Scientist: This site asks a binder to cover exposed hydrophobic side chains on a helix and its neighbouring strand and loop, while coping with the many acidic groups around them. The target is a DUF6894 family protein from Devosia, possibly just one domain of it.

The target sequence is: MPRYFFDIKDDKESSVDSTGIELPNMDAAIREARRALAEMVGESLRDRGNGDIAVRIRDGAEGPVLLEVSLSTTMPDGKPKQK

The starting nanobody is: QVQLVESGGALVQPGGSLRLSCAASGFTRSSMIMRWYRQAPGKEREWVAGMLFGYDFKSYEDSVKGRFTISRDDARNTVYLQMNSLKPEDTAVYYCNVEGVRDYWGQGTQVTVSS

Numbering runs sequentially along each chain, without an antibody scheme. How does the nanobody sit?

Colleague: All structures and binding changes here are computed by a prediction model, not measured. The binder's CDR1 and CDR2 cover target F6, I8, I21 and L23, CDR3 lies along the loop around target E13 and S15, and the framework meets target T19.

Scientist: Binder F53 grazes target E32 and R35, and binder S59 grazes target R3, I21 and E22. Is F53->I with S59->K something I'd regret ordering?

Colleague: Probably; predicted binding gets worse. The variant has no reliable pose, so I can't describe new contacts. Lysine might reach target E22, but it could also be repelled by target R3, and either swap could be responsible.

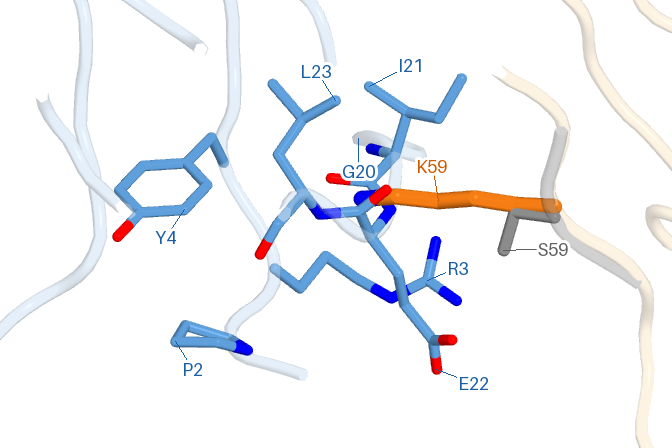
S59->K laid onto the earlier pose near target R3, I21 and E22, with the old side chain gray, the new one orange and target residues blue. Each close-up shows one of several predicted models, with close polar atoms joined by dashes; the description keeps to bonds found in a majority of the models.

Scientist: Binder M32 packs against target F6, I8, E32, A33 and A36, and binder V101 against target D10 and E13. Is M32->Y with V101->R tolerated without loss of affinity?

Colleague: No, affinity is predicted to fall, and the model can't place the binder with confidence. Flexible methionine may fit that hydrophobic hollow better than a rigid ring, though the arginine could also be at fault.

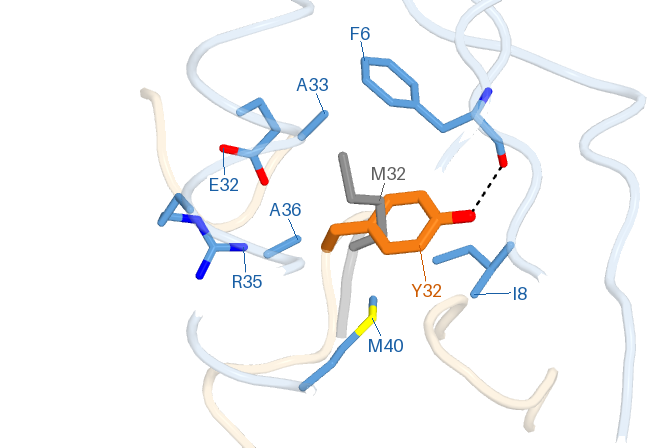
M32->Y beside target F6, I8, A33 and A36.

Scientist: I'm tempted to drop M32->R with G54->Q from the panel. Binder M32 fills that hollow, and the G54 backbone hydrogen-bonds to target E32. Would I miss a better binder?

Colleague: No, drop it; predicted binding declines and the pose is uncertain. Burying a charge among hydrophobic groups is usually costly, and replacing glycine may also strain CDR2.

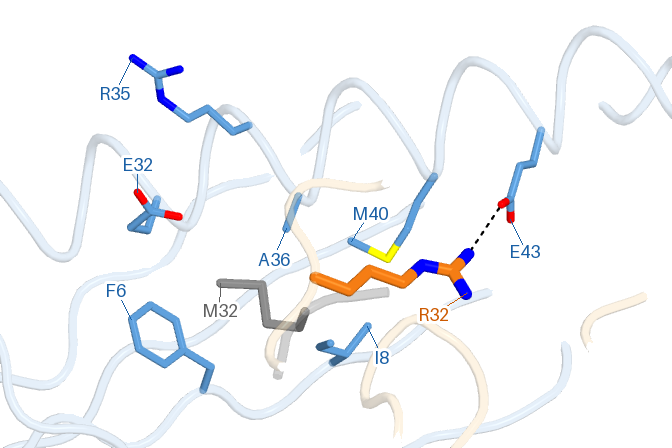
M32->R near target F6, I8, A36 and M40.

Scientist: Binder G50 only brushes target I21, and S59 lightly touches target R3, I21 and E22. Would I regret G50->P with S59->R?

Colleague: Probably; it's predicted to bind worse, with no convincing arrangement. Proline removes a backbone hydrogen-bond donor and could distort the binder's strand, while arginine may be too long for its spot.

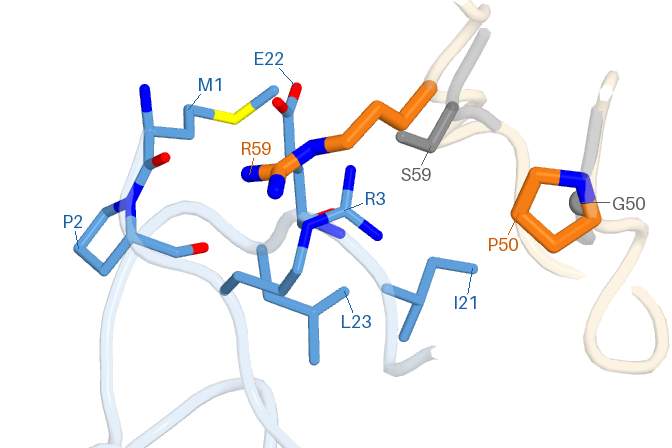
S59->R and G50->P laid onto the earlier pose near target R3, I21 and E22.

Scientist: Binder L52 rests on target I21, L23 and E32, near G50 and its light contact with I21. Does affinity survive G50->Y with L52->I?

Colleague: No, the model predicts a loss and finds no clear pose. Tyrosine may lack room where glycine sat, or isoleucine's branching may spoil the packing.

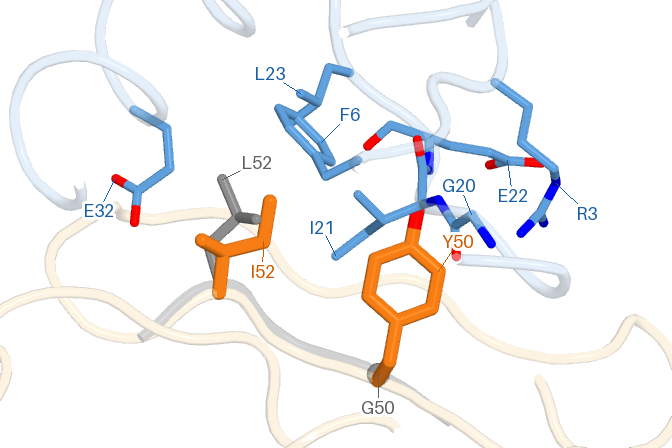
L52->I and G50->Y laid onto the earlier pose near target F6, I21, L23 and E32.

Scientist: Binder M51 skims target I21, and the G100 backbone hydrogen-bonds to target S15. If I skip M51->L with G100->D, do I miss a better binder?

Colleague: No, binding is expected to weaken, and the docking is unreliable. Aspartate adds both bulk and negative charge near an acidic loop, which is a plausible cause, though the leucine isn't tested separately.

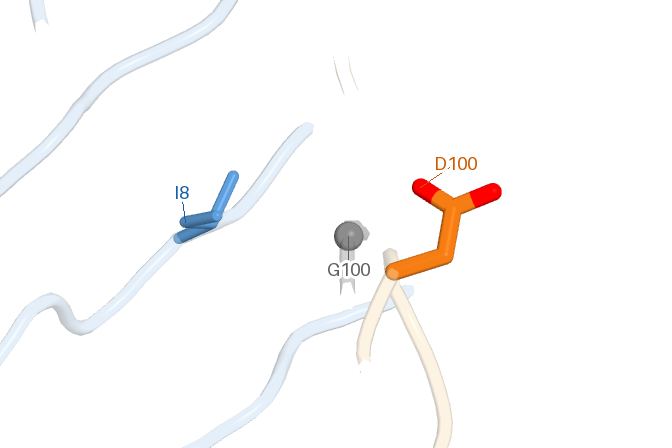
G100->D laid onto the earlier pose beside target I8.

Scientist: What about S59->Y alone, replacing the binder serine that grazes target R3, I21 and E22? Would I regret that order?

Colleague: Probably; predicted binding drops, without a trustworthy pose. This time the swap is isolated. Together with the lysine and arginine variants, it suggests that position 59 has little room for a large side chain.

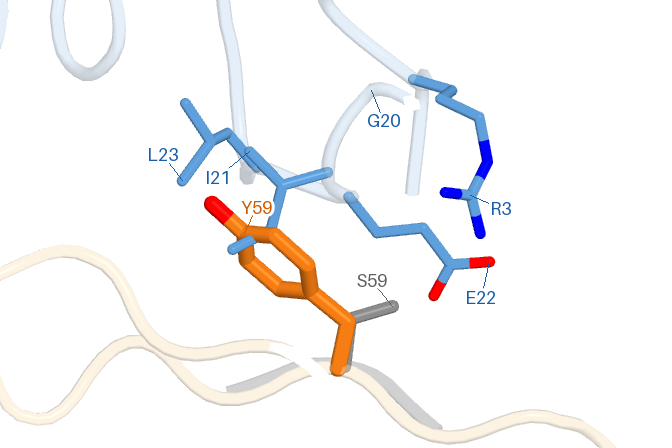
S59->Y laid onto the earlier pose near target R3, I21 and E22.

Scientist: Binder S30 contacts target E39 and M40 and hydrogen-bonds to E43, while binder F57 lies on target L23, P24 and A28. Is S30->D with F57->W tolerated?

Colleague: No, computed affinity falls and the placement is doubtful. Aspartate would face target glutamates without serine's hydroxyl to donate a hydrogen bond. Tryptophan might also be too wide.

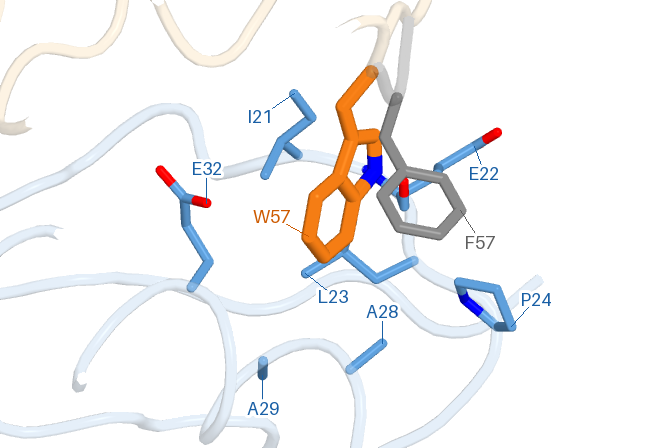
F57->W laid onto the earlier pose near target L23, P24 and A28.

Scientist: Binder I33 packs against target F6 and I21, and F53 brushes target E32 and R35. Would dropping I33->L with F53->L cost me a better binder?

Colleague: No, predicted binding declines, and no dependable complex emerges. Both swaps stay hydrophobic, so shape may matter, but there are no contacts to explain the result.

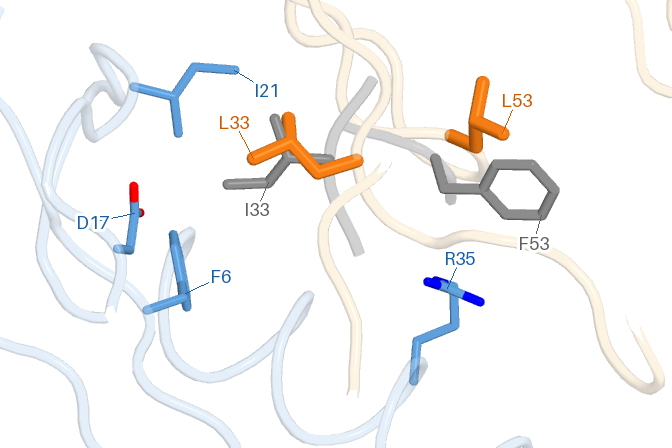
I33->L and F53->L laid onto the earlier pose near target F6, I21 and R35.

Scientist: The backbone of binder S31 hydrogen-bonds to target R35, which binder F53 also brushes. Is S31->E with F53->W an order I'd regret?

Colleague: Probably; modelled binding is worse, with the pose unresolved. Glutamate could pair with target R35, but acidic E39 and E43 lie along the same helix. The larger ring could also disturb CDR2.

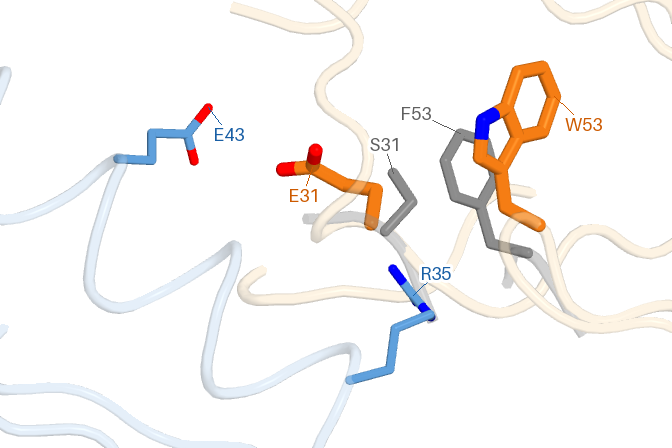
S31->E and F53->W laid onto the earlier pose near target R35 and E43.

Scientist: Binder L52 sits on target I21, L23 and E32, while binder D103 has no steady contact. Is L52->F with D103->N tolerated without loss of affinity?

Colleague: Yes, and predicted affinity even improves greatly, so this becomes the current lead. F52 keeps leucine's contacts and also reaches target F6, while N103 just touches target S15. Binder S30 gains packing on target E43, and V101 on target M40, although the backbone hydrogen bonds from binder R29, S31 and G54 disappear. The ring probably fills the hydrophobic patch more completely, and removing a negative charge may help too. I can't divide the credit.

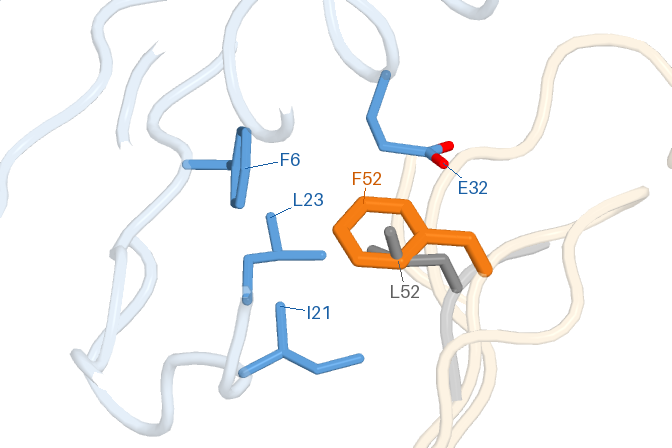
L52->F among target F6, I21, L23 and E32.

Scientist: In the current lead, binder G100 lightly touches target I8, S15 and M40. If I drop G100->N, do I miss a better binder?

Colleague: No, it's predicted to bind worse. Asparagine makes the same faint contacts, and binder N103 gains a hydrogen bond to target S15, but binder M32 and V101 lose their packing on target M40. Since the aspartate variant also falls short, a side chain here may nudge the loop out of place, whatever its charge.

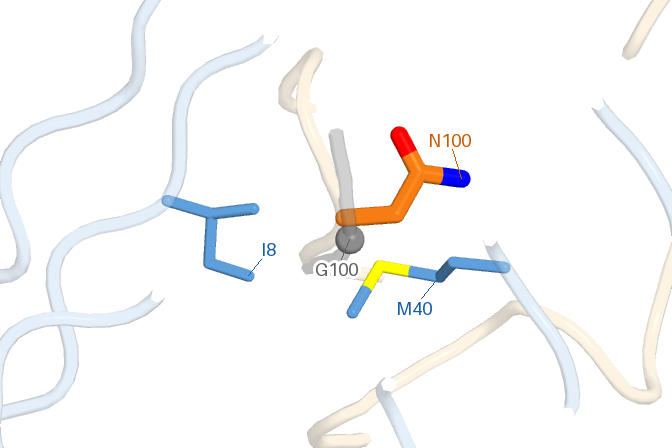
G100->N near target I8 and M40.

Scientist: Binder R102 forms salt bridges with target D10 and E13 and packs against E13. Would I regret R102->G?

Colleague: Probably; predicted binding weakens. Glycine merely skims target E13 and S15. Binder E99 and G100 gain hydrogen bonds to S15, but binder S30 loses packing on target E43, and M32 on target M40. The new bonds apparently can't make up for the lost charge pairing and packing.

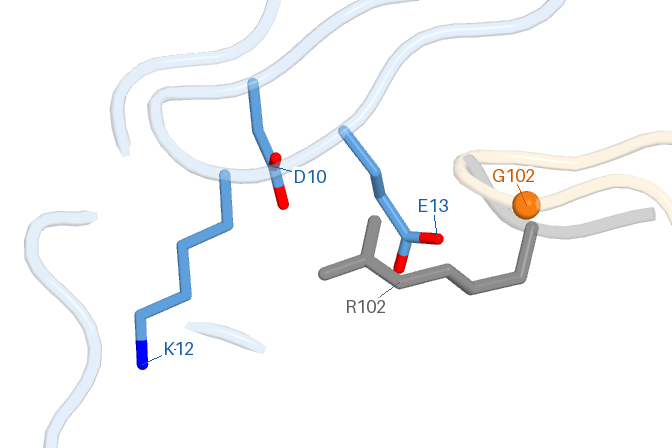
R102->G near target D10, K12 and E13.

Scientist: Binder I33 covers target F6 and I21, and binder Y55 leans on target E32 and R35. Does affinity hold with I33->V and Y55->D?

Colleague: No, the predicted loss is large, and there's no credible pose. Valine may underfill the hydrophobic contact, while aspartate could repel target E32. Either or both could matter.

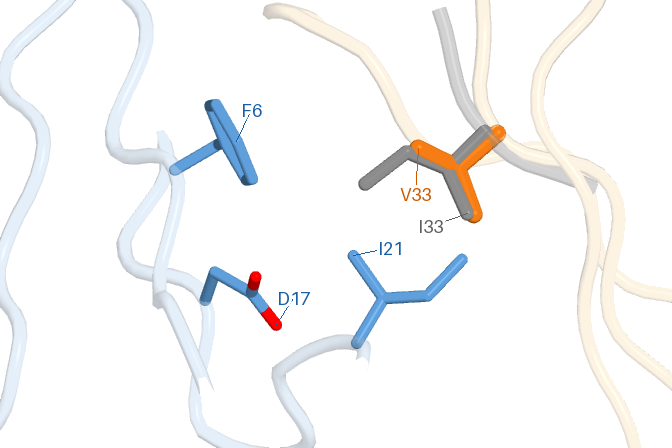
I33->V laid onto the earlier pose near target F6, D17 and I21.

Scientist: Binder Y55 contacts target E32 and R35, and F57 now rests on target L23 and P24. I'm tempted to drop Y55->R with F57->Y. Would I miss a better binder?

Colleague: Yes, keep it; it's predicted to bind better and becomes the current lead. Y57 packs against target L23, P24, A28 and E32, while R55 makes no lasting contact. The tyrosine's broader coverage may explain the gain, though arginine could help through longer-range attraction to this acidic surface.

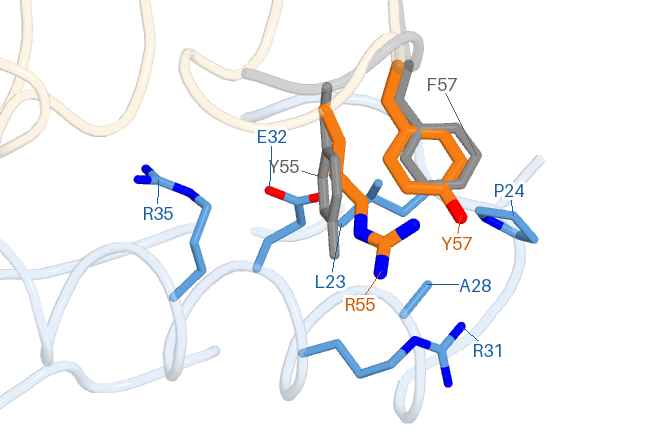
F57->Y and Y55->R near target L23, P24, A28, E32 and R35.

Scientist: Binder E99 packs against target I8 and sits near the like charge of target D17. Is E99->Q something I'd regret ordering?

Colleague: No, it improves predicted binding, and we carry it forward. Q99 still packs on I8 and now hydrogen-bonds to target S15 and the backbone of target F6. Binder V101 also gains packing on target K9 and a backbone-to-backbone hydrogen bond with S15. The amide likely removes repulsion and supplies a hydrogen-bond donor at almost the same size.

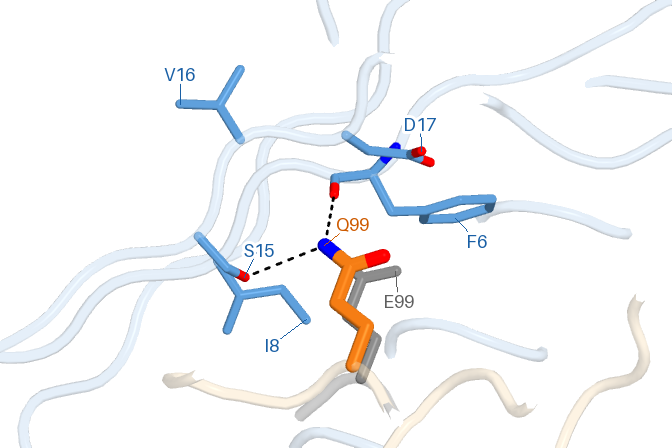
E99->Q among target F6, I8, S15 and D17.

Scientist: Which design is best overall?

Colleague: The one carrying L52->F, Y55->R, F57->Y, E99->Q and D103->N. It's predicted to bind far better than the start, with a confidently modelled interface.

Its sequence is: QVQLVESGGALVQPGGSLRLSCAASGFTRSSMIMRWYRQAPGKEREWVAGMFFGRDYKSYEDSVKGRFTISRDDARNTVYLQMNSLKPEDTAVYYCNVQGVRNYWGQGTQVTVSS

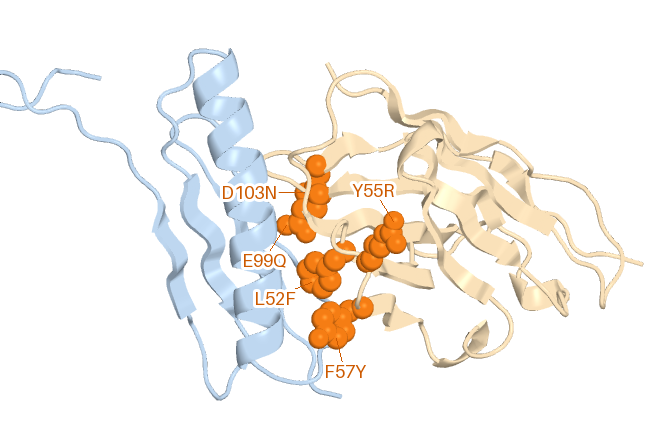
The whole final complex, with the target pale blue, the binder pale orange and side chains that differ from the start as orange spheres.

Scientist: So what does this target want from a binder?

Colleague: The predictions favor hydrophobic coverage of target F6, I8, I21 and L23, supplied by flexible M32, branched I33 and aromatic F52 and Y57 on the binder. Those preferences come from paired swaps, so each is tentative. Single swaps give firmer support for a neutral amide at binder 99, glycine at 100, arginine at 102 facing target E13, and a small residue at 59, where serine ends up hydrogen-bonding to target E22.

The modelled interface also keeps binder S30 bonded to target E43, binder R35 paired with target D17, and framework Y37 and W47 against target T19. The predictions argue against bulk at binder 59 or 100 and, less firmly, against replacing G50, putting a polar ring or a charge at 32, or pointing carboxylates toward the target's acidic residues.